Student: How can a small protein grip a site where greasy and aromatic side chains lie among polar and charged ones? Our target is a DinB-like domain-containing protein from Chloroflexota.

Target sequence: MGDTWMPIPAAYDALHSFKDIHKVILAFAEELTDEQLNWKPEGYSTSIGFHLWHLARESDYLRSAILKHYPGLGLDIKGDLEIWISEGLAQKWKFPVEAHETVGTGLSDETAASLPIPKKDELLAYLQRSYEALEDFIEEIDSVFPNYESMEQKLKKNIEMIRYNLLVFLTHDCRHLGMMECLKGLQTGFGSATEKRNGK

Starting minibinder: MKSFFERLKPYVDEEDKSNAEFTSIFLDPFGRDSLRMLEFIEENGIEAAIEKAESASSIETKAIWELIIILIKKKKK

In silico complex, binder last:
Amino acid sequence: MGDTWMPIPAAYDALHSFKDIHKVILAFAEELTDEQLNWKPEGYSTSIGFHLWHLARESDYLRSAILKHYPGLGLDIKGDLEIWISEGLAQKWKFPVEAHETVGTGLSDETAASLPIPKKDELLAYLQRSYEALEDFIEEIDSVFPNYESMEQKLKKNIEMIRYNLLVFLTHDCRHLGMMECLKGLQTGFGSATEKRNGK
Amino acid sequence: MKSFFERLKPYVDEEDKSNAEFTSIFLDPFGRDSLRMLEFIEENGIEAAIEKAESASSIETKAIWELIIILIKKKKK
């Protein structure tokens, strides 16, 4: 009828785009050594490992945050905890208390630089699980909106808000990938995203 | 210092508070930029902000403008 809400291209596009960027980030990280992951420029800058942890935490948190703030989506998902919480990763990895409930934003440079980022295998296992959980969740959101045209305006507005936040989050992933590629380039003399895994 | 959600809240309808709180989680990493955008709207009005969103040079900046505008346009002119 007089509905200003377009069909949901953003939900479809977001899943495809997240799968693509997640593959690129995982492939980028798989080729690095623990030494490369932990390396920092002189000073208090963050490492590639910090960026990977931050991305994993955000993906892990995003699913929980959507469920918490949008109960009207008709998603009946029970007992949904962040992997970070359900597996006690903050405690297992001995993170300082001020980093237990944050995704890393707002930490002081000193705290961020000193986080006990785990070894590559543990870090990437968490990252991969967080990415898979987010992808599955977005796919599930897609599956519960078969009658978009008949949805109430409040529900449509909530979907639009989720759409814009997913777009911001997607660009955030791309920004951190660029930062990580720069950090790799400072070590190897190469960091361009356009030269896929040439090993330089 | 006030969180971005607390600064935004006076302009947000009750039915939209959950949207505003959720969005503020993702705008906090852009905190100073998000705050400056809200201050710009307070000084210049919604129509000026719409123009900023339309002329934004990055998709990220455009999305942040649009998110703030969507949340507050019912109460702010």

Tutor: It must bury oily surface without stranding polar groups away from water. Every structure and every effect of a replacement here is inferred by computation, not measured.

Student: The starting binder has no reliable placement, so its contacts are unknown. Say we engineer E60R+A63G into its helix 5. Predicted gain, loss, or no real change in binding?

Tutor: A predicted loss, so we keep the start. Placement remains uncertain, though glycine may weaken the helix.

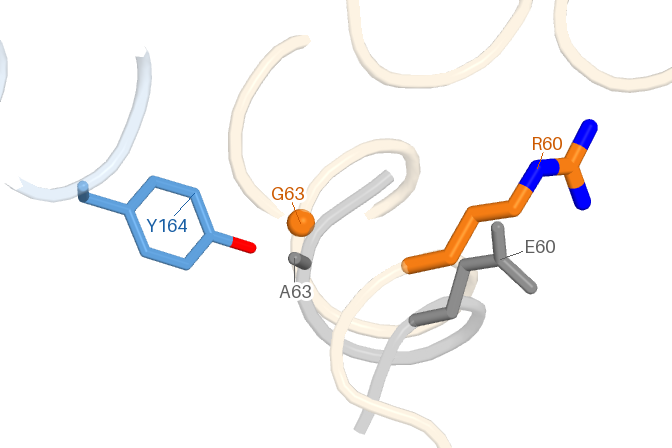
E60R+A63G near target Y164, with the old binder overlaid on the new pose, old side chains gray, new ones orange and target residues blue. Only one of the repeated predictions is pictured each time, with dashes for its possible hydrogen bonds; the text follows the consensus of the predictions, so the two can differ.

Student: Does N19F+L67Y, in binder helices 2 and 5, tighten or loosen the modelled complex?

Tutor: It loosens it. The added rings bring no dependable pose, so contacts cannot explain why.

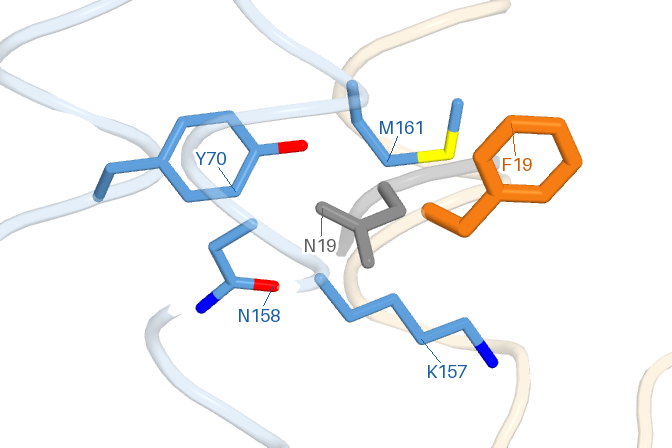
N19F with target Y70, K157, N158 and M161.

Student: Does A63I+E66Q+L71F, all in helix 5, push predicted affinity up or down?

Tutor: Down, again without an interface to interpret. The start remains the current lead.

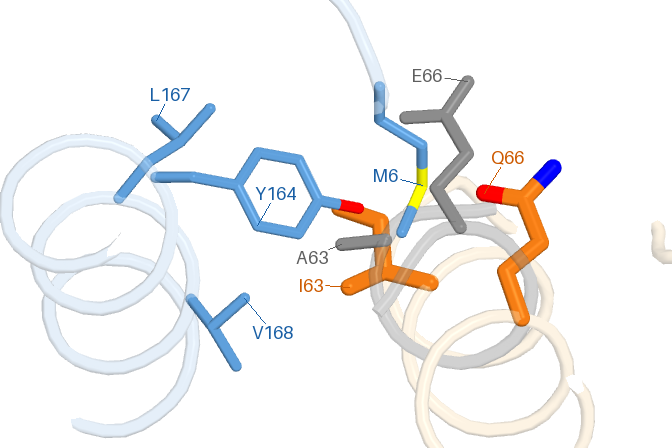
A63I+E66Q with target M6, Y164, L167 and V168.

Student: Does F22Q+E60Q, in helices 2 and 5, leave predicted affinity intact?

Tutor: No, it drops. Losing an oily ring could matter, but the binder's position is still unresolved.

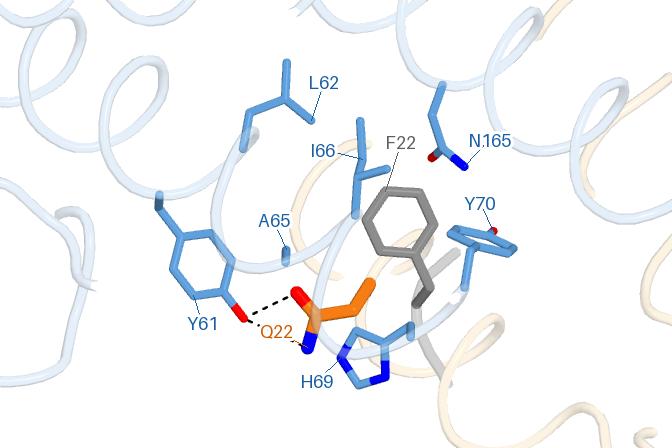
F22Q with target L62, A65, I66, H69 and Y70.

Student: Say we make F26I+E54K+E66N, in helices 2, 4 and 5. Gain, loss, or no change in predicted binding?

Tutor: A large gain, giving a new lead with a credible pose. Binder I26 nestles against target N165, V168 and F169, K54 meets target W5, and N66 meets target W5 and Y164. Isoleucine may fit better, and shedding two negative charges may suit these aromatics, but the effects are inseparable.

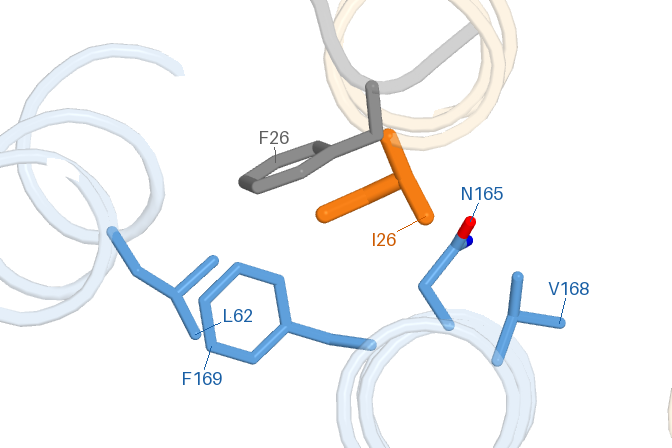
F26I with target L62, N165, V168 and F169.

Student: Binder K54 touches target W5, while K62 in binder helix 5 has no consistent partner. Does K54E+K62F tighten or loosen the modelled complex?

Tutor: It loosens it, so the lead stands. F62 reaches target I8 and Y164, but E54 disengages, and binder T23 loses its hydrogen bond to target N165. Those losses may outweigh the new contacts.

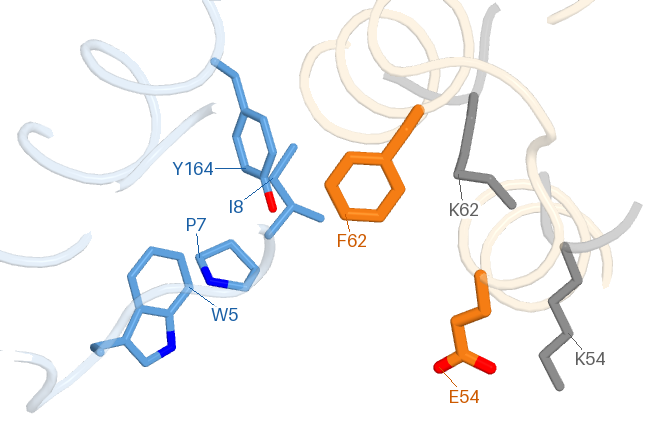
K54E+K62F with target W5, P7, I8 and Y164.

Student: Binder E15 grazes target K154, and E60 hydrogen-bonds to target T171. Which way does E15P+E60M move predicted affinity?

Tutor: Far down, and the binder can no longer be placed reliably. Proline may disturb helix 2, and methionine cannot reproduce glutamate's hydrogen bond. Neither is kept.

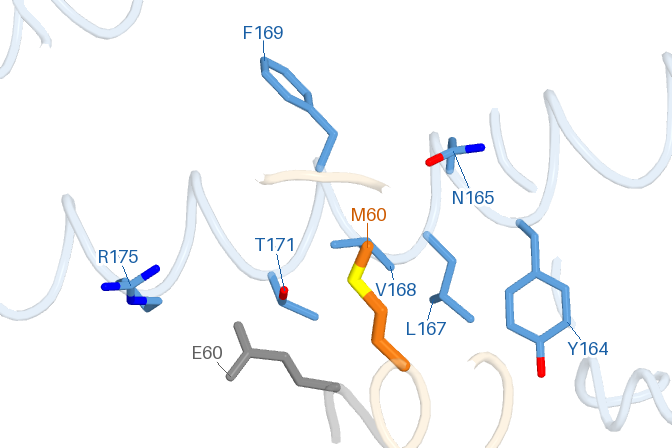
E60M overlaid on the earlier pose, with target V168, T171 and R175.

Student: Binder N19 hydrogen-bonds to target Y70 and N158 and touches target M161, while I25 rests on target H69. Does N19K+I25F leave predicted affinity intact?

Tutor: No, it increases, and this becomes the current lead. K19 lies against target Y70 and M161 without those hydrogen bonds, and F25 reaches target Y61 and V103. The ring may extend helix 2's oily footprint, though either replacement could be responsible.

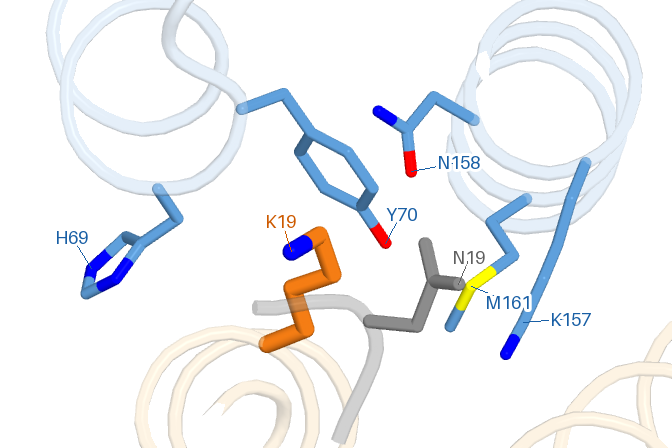
N19K with target Y70, N158 and M161.

Student: Binder A63, L67 and I70 all touch target Y164. L67 also meets target M161 and N165, and I70 target W5, K157 and M161. With A63T+L67V+I70P, is a gain or loss predicted?

Tutor: A loss, so the lead holds. T63 and V67 both reach target V168, but V67 leaves target M161, the only partner P70 retains. Proline probably also distorts helix 5.

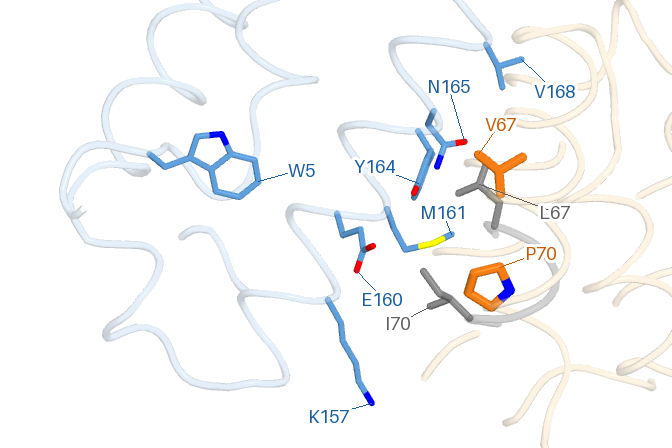
L67V+I70P with target W5, M161, Y164 and V168.

Student: Binder F25 covers target Y61 and V103, and I26 sits on target N165, V168 and F169. Does F25I+I26F tighten or loosen the modelled complex?

Tutor: It loosens it greatly, so both reversions are dropped. I25 keeps only target Y61, F26 meets target L62 and F169, and binder P29 and F30 lose contacts. The composition is unchanged, suggesting that where the ring sits matters more than overall greasiness.

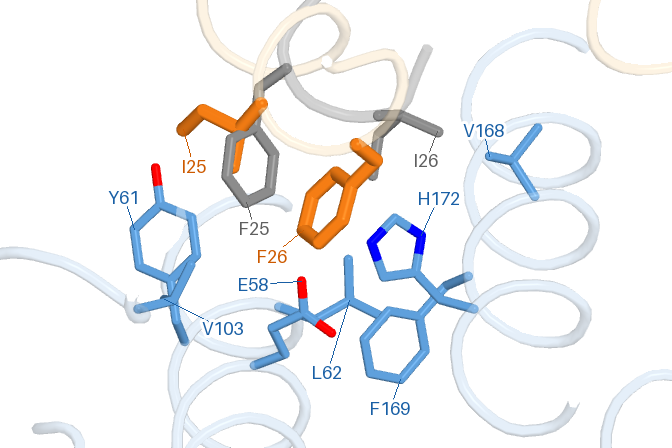
F25I+I26F with target Y61, L62, V103 and F169.

Student: Binder F22 sits among target L62, A65, I66, H69, Y70 and N165, while N66 hydrogen-bonds to target Y164. Does F22Y+N66E push predicted affinity up or down?

Tutor: Sharply down, and the lead stays. Y22 retains only target A65, I66 and H69, while E66 touches target Y164 without the hydrogen bond. Burying a hydroxyl or placing a charge against a ring may be costly.

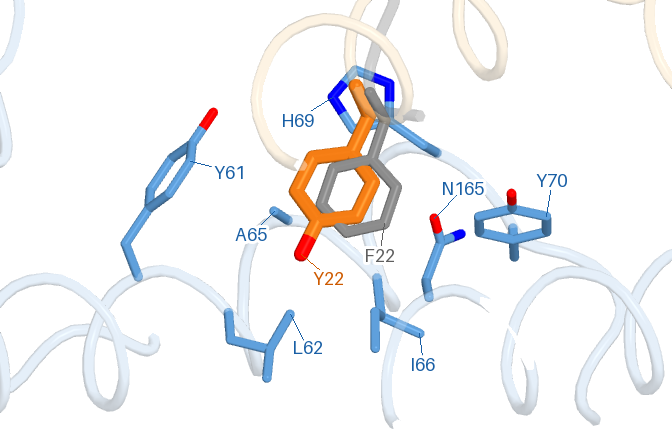
F22Y with target L62, A65, I66, H69 and Y70.

Student: Binder I50 touches target T4 and M6, K54 now touches target M6, and I70 spans target W5, K157, M161 and Y164. Does I50M+K54Y+I70W leave predicted affinity intact?

Tutor: No, it drops, so none is kept. M50 and Y54 merely brush those partners, and W70 loses target W5 and Y164. Tryptophan may be too bulky to sit as isoleucine does.

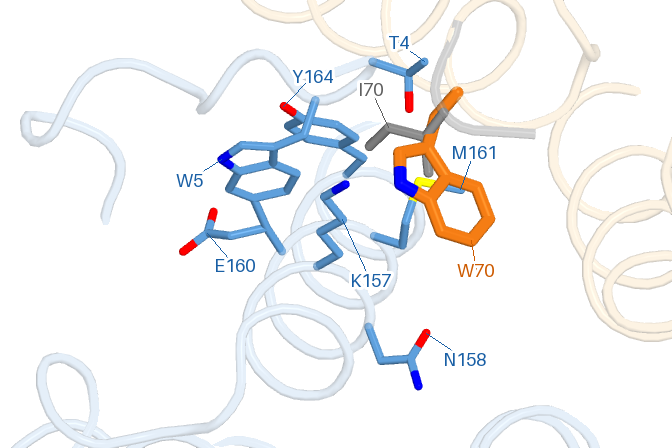
I70W with target W5, K157, M161 and Y164.

Student: Binder K19 leans on target Y70 and M161, beside F22 in its pocket. Say we introduce K19T+F22D. Predicted gain, loss, or no change?

Tutor: A large loss, with no trustworthy pose, so we keep the lead. Aspartate probably leaves that largely oily pocket underfilled and resists leaving water, although threonine may contribute.

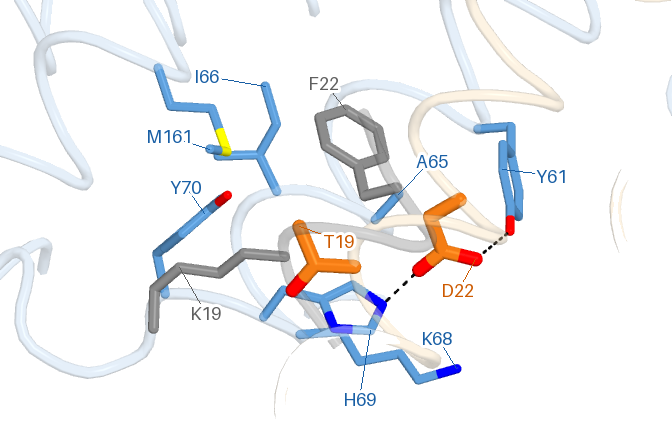
K19T+F22D with target A65, I66, H69, Y70 and M161.

Student: Binder A53 skims target M6, while L67 and I70 share target M161 and Y164. Does A53L+L67D+I70D tighten or loosen the modelled complex?

Tutor: It loosens it severely, leaving placement uncertain and the lead unchanged. Two aspartates likely spoil helix 5's oily face, and aspartate also forms helices poorly.

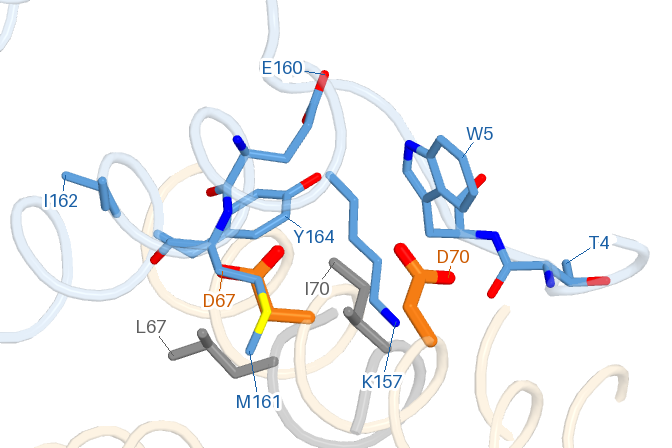
L67D+I70D overlaid on the earlier pose, with target W5, M161 and Y164.

Student: Binder K19 still contacts target Y70 and M161, and N66 bonds to target Y164. Does K19N+N66E send predicted affinity up or down?

Tutor: Down, so neither stays. N19 regains hydrogen bonds to target Y70 and N158, but E66 makes none to target Y164, and binder F25 slips off target V103. Glutamate at 66 again looks unfavorable, though it is not tested alone.

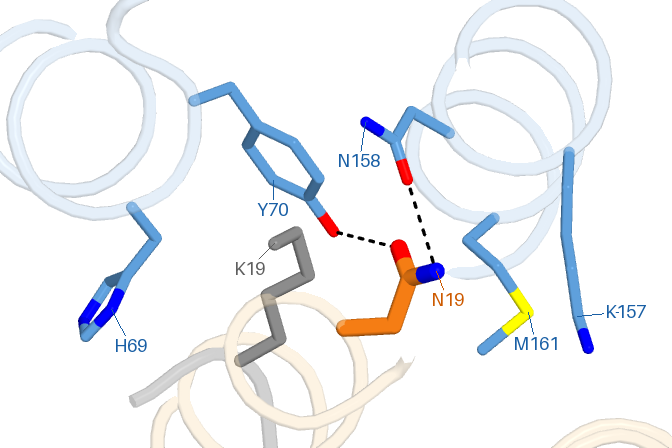
K19N with target Y70, N158 and M161.

Student: Binder R7, in helix 1, has no lasting target contact, while N66 has that bond to target Y164. Does R7Y+N66M leave predicted affinity intact?

Tutor: No, it rises, making this the current lead. Y7 finds no steady partner, but M66 lies against target W5, M6 and Y164. Binder I59 also gains target I8, and binder I64 target V168. Broader nonpolar packing plausibly repays the lost hydrogen bond, though Y7 could help indirectly.

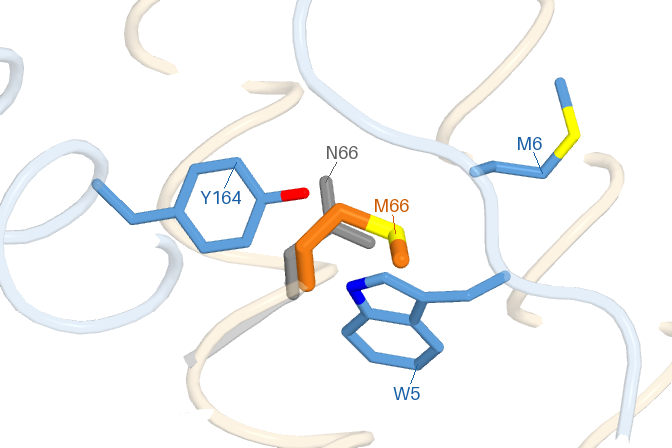
N66M with target W5, M6 and Y164.

Student: Binder I59 fits against target I8, Y12 and L167, and I69 grazes target W5. Say we make I59F+I69Q. Gain, loss, or no change in predicted binding?

Tutor: A large loss, so the lead stands. F59 trades target I8 and Y12 for target T171, and Q69 has no stable contact. The ring may fit poorly beside the target's N-terminal loop.

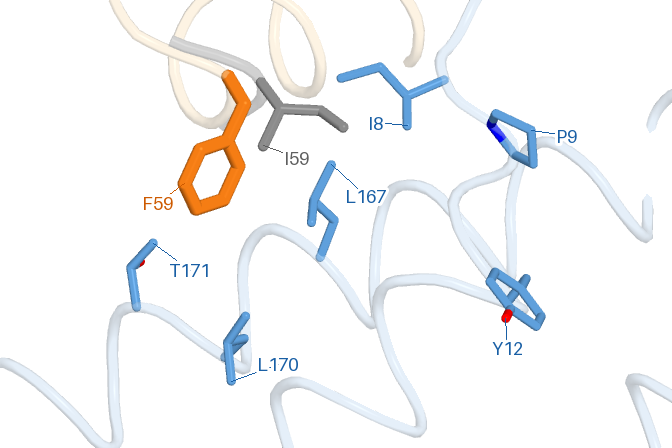
I59F with target I8, Y12, L167 and T171.

Student: Which design comes out best overall?

Tutor: The one carrying R7Y+N19K+I25F+F26I+E54K+E66M relative to the start. It is predicted to bind far better, with a confidently modelled interface.

Final sequence: MKSFFEYLKPYVDEEDKSKAEFTSFILDPFGRDSLRMLEFIEENGIEAAIEKAKSASSIETKAIWMLIIILIKKKKK

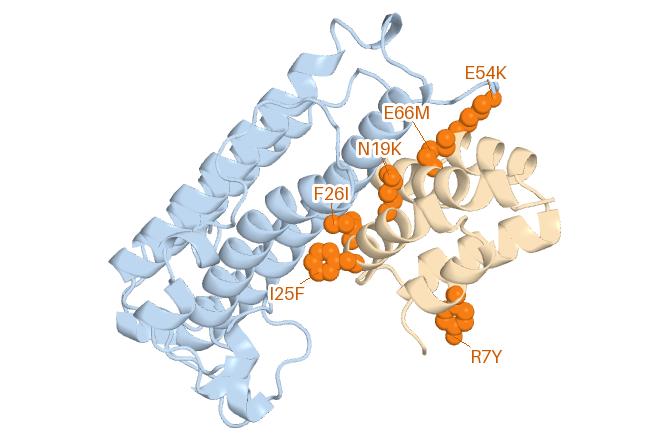
The final complex, with the target pale blue, the binder pale orange and side chains that differ from the start as orange spheres.

Student: So what does this target want from a binder?

Tutor: The predictions favor two largely nonpolar helical faces. On binder helix 2, they favor phenylalanine at 22 among target L62, A65, I66 and Y70, a ring at 25 against target Y61 and V103, and compact, branched isoleucine at 26 against target V168 and F169.

On binder helix 5, they favor aliphatic side chains: isoleucine at 59 by target I8 and Y12, flexible methionine at 66 by target W5 and M6, and leucine at 67 and isoleucine at 70 over target M161 and Y164. Polar contacts complete the modelled interface, with binder D16, S18 and T23 pairing with target K157, H69 and N165 respectively, though no round varies them.

The predictions disfavor designs with acids at 22, 54, 66, 67 or 70, tyrosine at 22, bulky rings at 26, 59 or 70, or proline in the contacting helices. Since every round combines replacements, each preference is an inference, but together they favor nonpolar side chains shaped to each patch over simply larger ones.